Nanobody variants against elongation factor Tu

The target was elongation factor Tu from Gammaproteobacteria: MKRYDVLALIELSVEVPMPKVKGVVSGYSPHHKFHQVECLVSGVHTYPDDKVLYPGMTVMAKIKFASWEFFGSEIRIGDVFEVRELDRVVGKGVVKEIF

The starting nanobody, numbered sequentially rather than by an antibody scheme, was: QVQLVESGGGLVQPGGSLRLSCAASGFTGSFDTSTWVRQAPGKGPEWIATIFGGGSTYYADSTKGRFTISRDNAKNTLYLQMTSLKPEDTALYYCARVESSSDGDGFKKYRGPGTQVTVSS

Predicted complex (target, then binder):
Amino acid sequence: MKRYDVLALIELSVEVPMPKVKGVVSGYSPHHKFHQVECLVSGVHTYPDDKVLYPGMTVMAKIKFASWEFFGSEIRIGDVFEVRELDRVVGKGVVKEIF
Amino acid sequence: QVQLVESGGGLVQPGGSLRLSCAASGFTGSFDTSTWVRQAPGKGPEWIATIFGGGSTYYADSTKGRFTISRDNAKNTLYLQMTSLKPEDTALYYCARVESSSDGDGFKKYRGPGTQVTVSS
């Protein structure tokens, strides 16, 4: 069983709401919007070395998506996606590797 | 209709330099995240570099220190400056760019057809 679906470069927006001032850690489970996928898809981020991702920072994240089997065949290396909380964009990511 | 077009590829000797460009035509907005990807014959695609909307840049280990991603927002053009080129850098190089998001409604992604880089003595 795969532990992760992609390796992605994630950047949190500097304009995120005040709760994100504390940053996010591994286990953060936002939604993601890919251009070619009609719905938002949830996924769990794992960051290296217990890194905390603060607004404006970037991290290399391994992501396990809840519904990967339904949309993963459409995803390509270099694809950009939005990181969202509900409909609010709180960051962006780029697919670096697909496992 | 928006199109991305890469240019600047060609045949170069090992140790040489090239500057790739990725220009947009028919486009009046702005881009946010932009990425270079390459694909060598018989291999899968490889992520090379990304520049985010805020200007942060990130590079694959295989090209770190030799390649520089940059952009000119006034010309809506993305660049990849390549130096110390090696035969293993031989590939089709293409850019992928994302239009600046408008309030989280679906965003538009663009990809060019690529420009060939061949490093051979």
């Amino acid at each position: 069983m795969k532990r992760y679906d992609v390796l992605a470069l994630i950047e949190l927006s500097v304009e995120v709401p005040m709760p994100k001032v504390k940053g996010v850690v591994s286990g953060y489970s936002p939604h993601h919007k890919f251009h070619q996928v009609e719905c938002l898809v949830s996924g769990v981020h794992t960051y290296p070395d217990d890194k905390v991702l603060y607004p404006g920072m970037t991290v290399m994240a391994k992501i396990k998506f809840a519904s990967w089997e339904f949309f993963g065949s459409e995803i390509r290396i270099g694809d950009v996606f939005e990181v969202r909380e509900l409909d609010r964009v709180v960051g962006k990511g780029v697919v670096k590797e697909i496992f | 209709q928006v199109q991305l077009v890469e240019s600047g590829g060609g045949l170069v000797q090992p140790g040489g330099s090239l500057r790739l460009s990725c220009a947009a035509s028919g486009f009046t907005g702005s881009f946010d995240t932009s990425t270079w990807v390459r694909q060598a014959p018989g291999k899968g695609p490889e992520w090379i570099a990304t520049i985010f909307g805020g200007g942060s840049t990130y590079y694959a280990d295989s090209t770190k220190g030799r390649f520089t991603i940059s952009r000119d927002n006034a010309k809506n053009t993305l660049y990849l400056q390549m130096t110390s080129l090696k035969p293993e850098d031989t590939a089709l190089y293409y850019c992928a760019r994302v239009e600046s998001s408008s309030d989280g409604d679906g965003f538009k992604k663009y990809r060019g057809p690529g420009t060939q880089v061949t490093v051979s003595s």

All complexes described here were modelled, and the binding outcomes drawn from them are predictions, not measurements.

1. The first round swapped the binder's aspartate 32 to glutamate in CDR1, where the aspartate lay against target Lys92 and formed a salt bridge with it. Predicted binding was reduced, and the start remained the working design. The variant could not be placed reliably on the target. Since the charge was preserved, the longer side chain probably suited the spacing to the lysine less well.

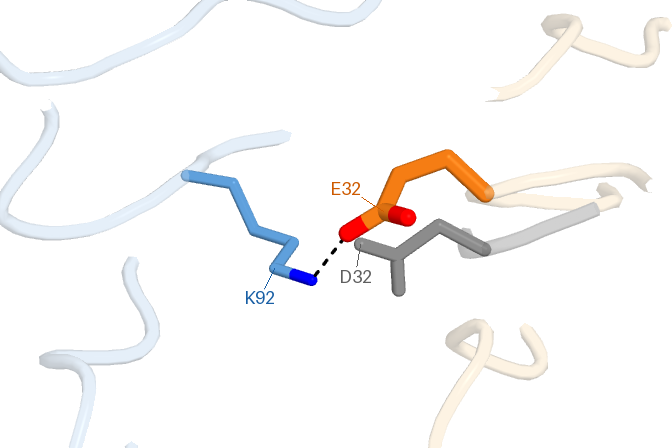
Aspartate 32 to glutamate beside target Lys92, with the old side chain gray, the new one orange and the target blue. The close-ups each come from a single predicted structure, whose polar contacts are dashed; the text goes by what most predictions agree on, which may be fewer bonds.

2. In CDR3, lysine 108, which only grazed target His35, was changed to aspartate. The variant outperformed the start in silico and became the working design. Asp108 made the same marginal contact, so the contacts did not explain the gain, though the charge reversal may have acted at longer range.

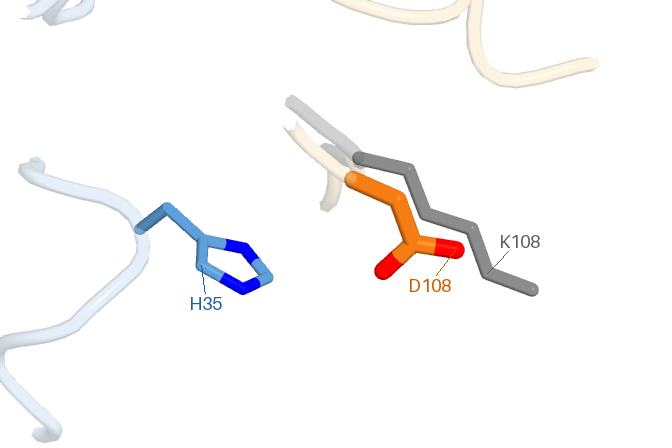
Lysine 108 to aspartate, with target His35.

3. This round combined threonine 50 to valine in CDR2 with alanine 96 to leucine in CDR3. The threonine rested on target Val94, and the alanine just reached target Gly78. The pair came out behind in the prediction and was dropped. No dependable binding mode emerged, and either the missing hydroxyl or the bulkier leucine could have been responsible.

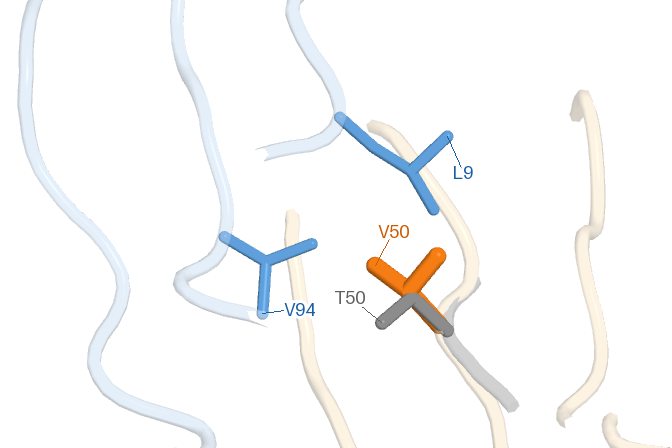
Threonine 50 to valine, with target Leu9 and Val94.

4. Tyrosine 58 to phenylalanine in CDR2 came with aspartate 105 to tryptophan in CDR3. The tyrosine lay against target Leu9 and Thr58 and hydrogen-bonded to the latter, while the aspartate brushed target Arg84. Predicted binding was greatly reduced, and neither swap was kept. With the placement uncertain, the effect of removing a hydroxyl could not be separated from that of putting a large ring into the loop.

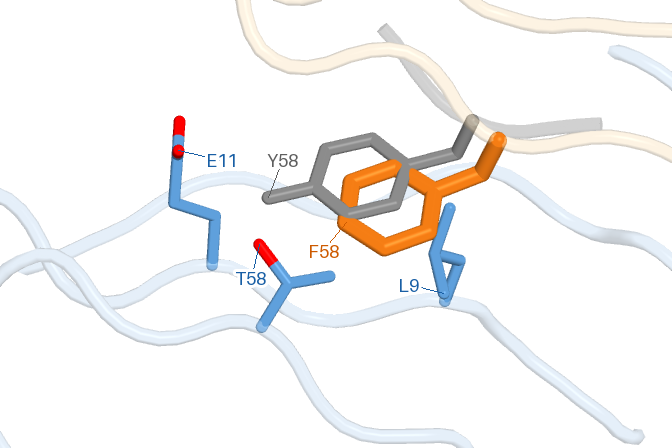
Tyrosine 58 to phenylalanine, with target Leu9, Glu11 and Thr58.

5. Tyrosine 58 to serine replaced the same side chain that met target Leu9 and Thr58. This variant was predicted to bind better and became the working design. Ser58 hydrogen-bonded to target Lys96, and the nanobody shifted, bringing its framework Trp47 against target Ile77, Gly78 and Val94. Binder Pro45 left target Ile77, and binder Lys109 lost its salt bridge to target Asp79. The smaller residue may have allowed a seating that outweighed those losses.

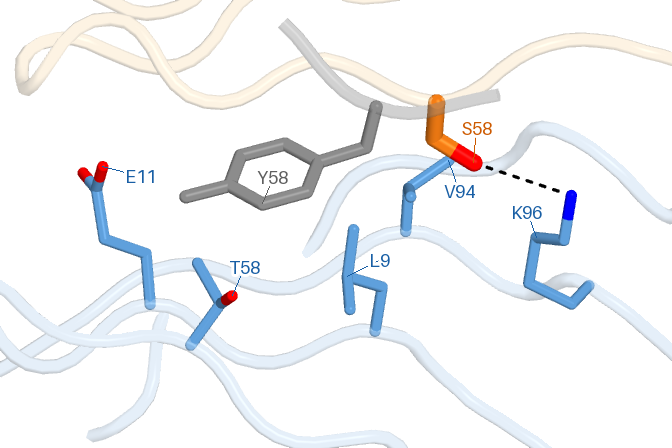
Tyrosine 58 to serine, with target Leu9, Glu11, Thr58, Val94 and Lys96.

6. Aspartate 103 to glycine and glycine 106 to tyrosine were made together in CDR3. Asp103 had no consistent partner, and Gly106 lightly touched target Lys33 and Arg84. The variant underperformed in silico and was set aside. Tyr106 grazed target His35, and in a shifted pose binder Ser58 met target Leu9 while binder Trp47 lost its newly gained packing. That loss may have mattered, but it could not be assigned to either swap.

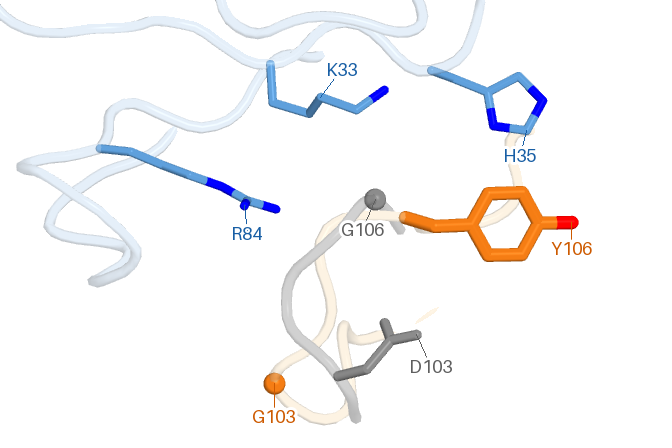
Glycine 106 to tyrosine and aspartate 103 to glycine, with target Lys33, His35 and Arg84.

7. Next came glycine 54 to asparagine in CDR2, with aspartate 105 to leucine. The glycine's backbone hydrogen-bonded to target Glu11, and the aspartate skimmed target Lys33 and Arg84. The pair was predicted to bind much worse than the working design. No convincing complex was obtained; a distorted CDR2 turn or the loss of a polar CDR3 residue might have been the cause.

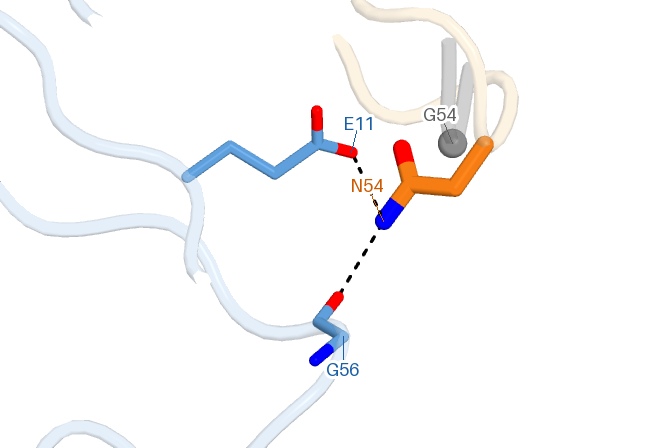
Glycine 54 to asparagine, with target Glu11 and Gly56.

8. The neighbouring swap, glycine 53 to serine, altered a CDR2 residue in only faint contact with target Glu11. It fell far behind the working design in the prediction. The nanobody found no reliable position, perhaps because this turn had no room for a side chain or needed backbone angles that glycine adopts most easily.

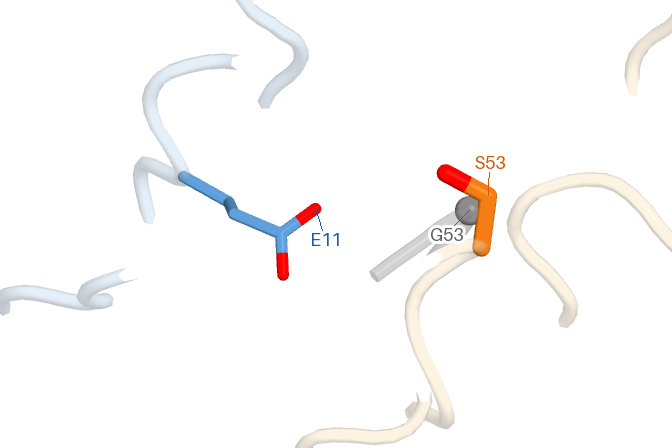
Glycine 53 to serine, with target Glu11.

9. Glutamate 99 to valine was paired with glycine 106 to tyrosine in CDR3. The glutamate had no lasting target contact, and the glycine sat at the edge of target Lys33 and Arg84. Predicted binding was greatly improved, and both swaps entered the working design. Val99 still had no steady partner, and Tyr106 only brushed target Glu82. The pose moved, however: binder Trp47 left target Ile77, Gly78 and Val94 to join binder Ser58 on target Leu9, and binder Phe52 reached target Thr58. The benefit was probably indirect, through loop shape or charge. Tyr106 had also been in the losing pair of round 6, and neither swap was tested alone.

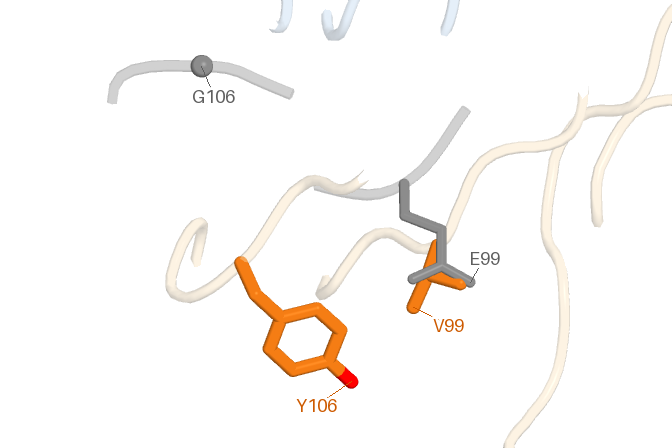
Glycine 106 to tyrosine and glutamate 99 to valine, with the old binder laid onto the new pose and no target residue close enough to draw.

10. Threonine 35 to glutamine in CDR1 accompanied threonine 50 to arginine. Thr35 had glancing contacts with target Gly78, Val80 and Val94, while Thr50 sat against target Leu9 and Val94. The variant heavily underperformed the working design in silico. Its binding mode was unresolved, and long polar side chains were plausibly hard to fit against this largely hydrophobic surface.

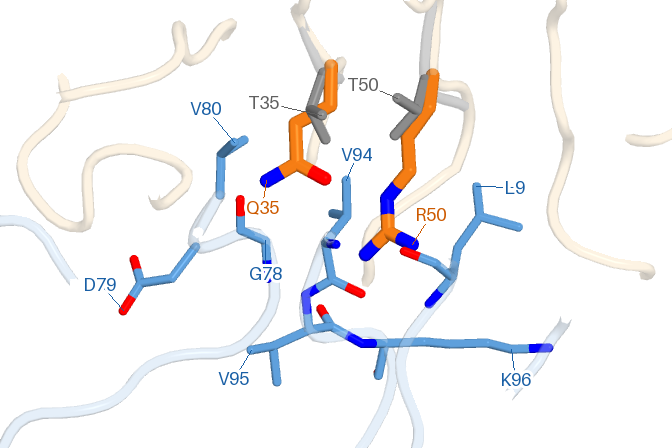
Threonine 50 to arginine and threonine 35 to glutamine, laid onto the earlier pose, with target residues including Leu9, Gly78, Val80 and Val94.

11. Glycine 104 to leucine changed a CDR3 residue whose backbone hydrogen-bonded to that of target Asp87. Predicted binding dropped sharply, so the glycine stayed. Leu104 made no stable contact, binder Ser102 lost its backbone bond to target Val89, and binder Trp47 came off target Leu9, although the backbone of binder Phe107 gained a hydrogen bond to target His35. Leucine likely disfavored the loop shape needed for main-chain pairing.

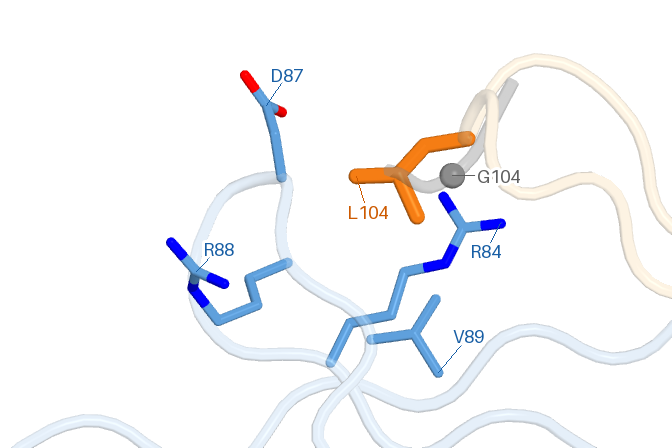
Glycine 104 to leucine, with target Arg84, Asp87, Arg88 and Val89.

12. Further along CDR3, phenylalanine 107 to leucine was combined with lysine 109 to tyrosine. The phenylalanine nestled among target Lys33, Phe34, His35, Phe81 and Glu82; the lysine lay on target His35 and formed a salt bridge with Asp79. Predicted binding was essentially unchanged, and the working design stood. Leu107 kept the ring's partners except Phe34, and Tyr109 stayed on His35 and hydrogen-bonded to Asp79. Binder Thr35 gained packing against target Gly78, while binder Ser100, Ser102 and Gly104 lost their hydrogen bonds to the target. Preserved and added packing may have cushioned those losses.

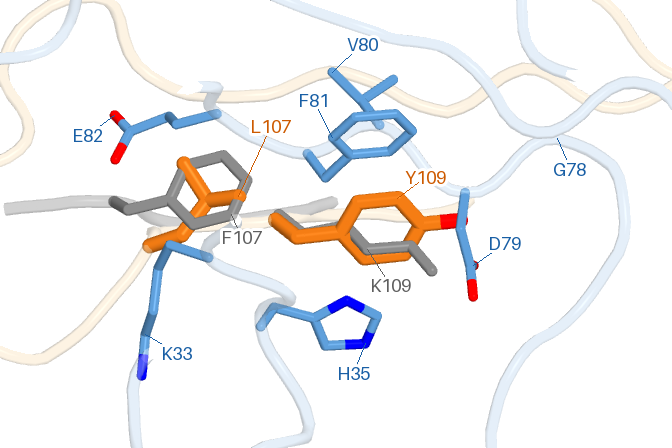
Phenylalanine 107 to leucine and lysine 109 to tyrosine, with target residues including Lys33, His35, Asp79, Phe81 and Glu82.

13. Phenylalanine 52 to methionine replaced a CDR2 ring that spanned target Leu9, Glu11, Thr58, Lys92 and Val94. The variant was predicted to bind far worse than the working design. It had no trustworthy placement, suggesting that a flexible hydrophobic chain could not stand in for a broad, rigid ring.

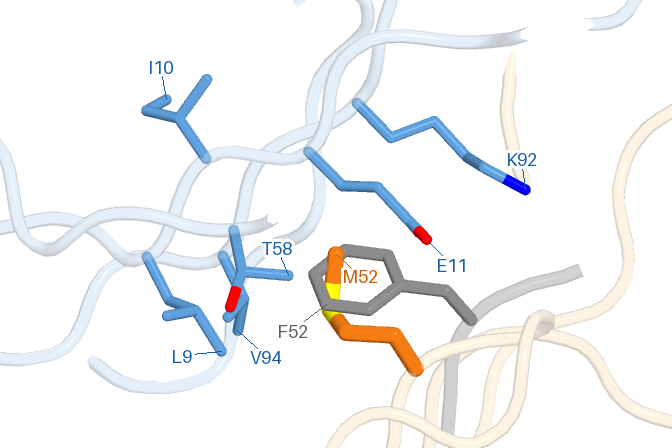
Phenylalanine 52 to methionine, with target residues including Leu9, Glu11, Thr58, Lys92 and Val94.

14. Threonine 50 to valine returned, now with serine 56 to aspartate. The threonine contacted target Leu9 and Val94, and the serine hydrogen-bonded to target Glu11. The pair came out far behind in the prediction and was discarded. Val50 kept only Val94, and Asp56 put a negative charge beside Glu11. As the pose shifted, binder Arg111 approached the likewise positive target Arg76, and binder Thr35 settled against target Gly78 and Val94. Binder Phe52, Ser58 and Ser100 lost their respective contacts with target Val94, Leu9 and Glu82. Charge repulsion was a plausible contributor, though the valine's share remained unknown.

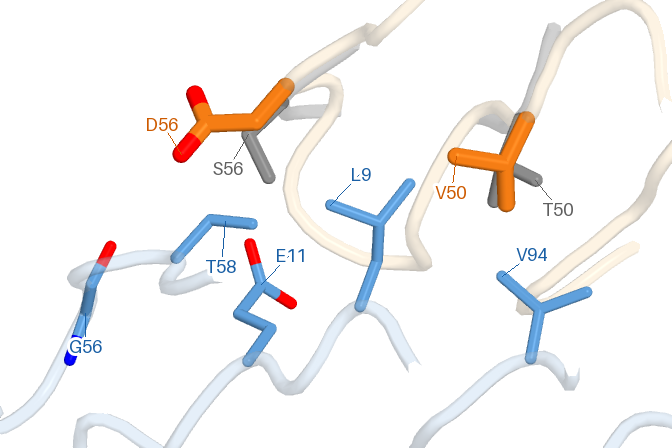
Serine 56 to aspartate and threonine 50 to valine, with target Leu9, Glu11, Gly56, Thr58 and Val94.

15. Phenylalanine 52 to glutamate revisited the ring lying over target Leu9 and Val94 and alongside Glu11. Predicted binding was much weaker than for the working design. No well-defined complex resulted; a carboxylate would presumably have been costly to bury on hydrophobic residues next to another acid.

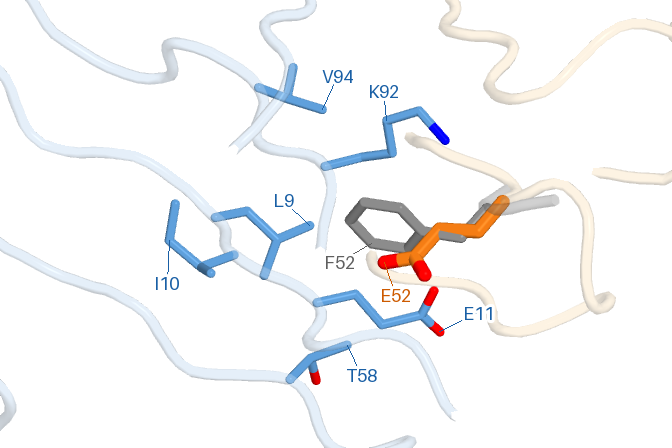
Phenylalanine 52 to glutamate, laid onto the earlier pose, with target residues including Leu9, Glu11, Lys92 and Val94.

16. Phenylalanine 52 to leucine put a branched aliphatic group in place of the ring on that same target patch. It underperformed by a wide margin in silico and was not kept. Its position on the target was again uncertain. Together with the methionine result, this suggested that the site needed the ring's size and flatness as well as its hydrophobicity.

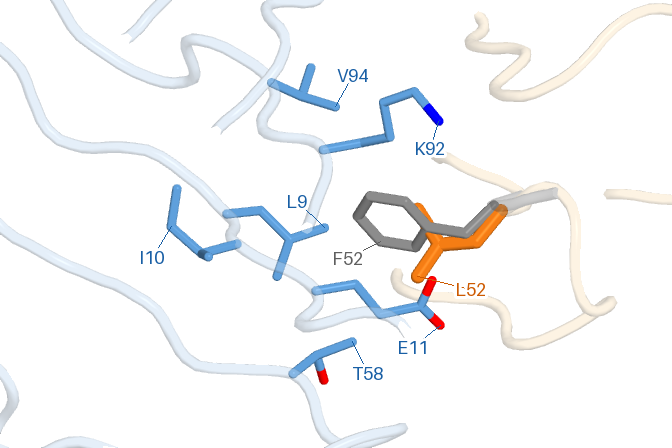
Phenylalanine 52 to leucine, laid onto the earlier pose, with target residues including Leu9, Glu11, Thr58 and Val94.

The best design overall came from round 9 and carried tyrosine 58 to serine, glutamate 99 to valine, glycine 106 to tyrosine and lysine 108 to aspartate. It was predicted to bind far better than the start, with a confidently modelled interface. Its sequence was: QVQLVESGGGLVQPGGSLRLSCAASGFTGSFDTSTWVRQAPGKGPEWIATIFGGGSTSYADSTKGRFTISRDNAKNTLYLQMTSLKPEDTALYYCARVVSSSDGDYFDKYRGPGTQVTVSS

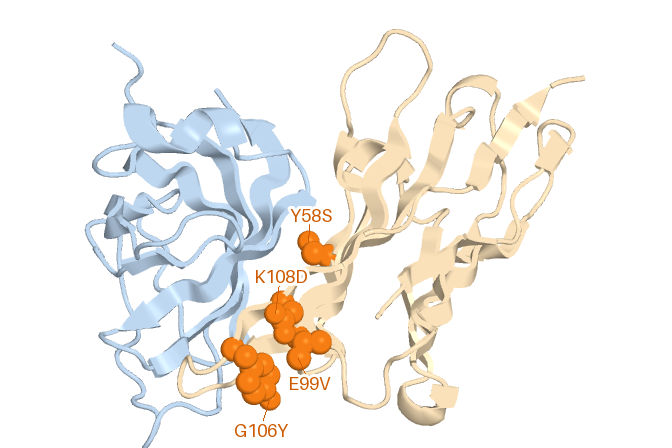
The whole final complex, with the target pale blue, the binder pale orange and the side chains that differ from the start as orange spheres.

Against this target, the predictions favored covering the strand surface around Leu9 and Val94 with an aromatic ring at binder position 52, supported by Trp47, a compact Thr50 and a small Ser58. Binder Thr33 and Val98 covered target Val80, and binder Pro45 met target Ile77. Around this packing, the target's charges had matching partners: the binder's short, acidic Asp32 for Lys92, its neutral Ser56 for Glu11 and its Lys109 for Asp79.

In CDR3, the favored design paired the backbones of Ser102 and Gly104 with target Val89 and Asp87, bonded Ser100 to target Glu82, and set a hydrophobic residue at 107 against target His35 and Phe81. Leucine there, together with tyrosine at 109, did about as well. The predictions also preferred binder Asp108 and the Val99 and Tyr106 pair, despite little direct contact. They argued against replacing binder Phe52, adding side chains at Gly53 or Gly104, and lengthening Asp32. Less firmly, because the evidence came from paired swaps, they disfavored long polar residues at binder positions 35 and 50, bulky hydrophobic ones at 105, and an acid facing target Glu11.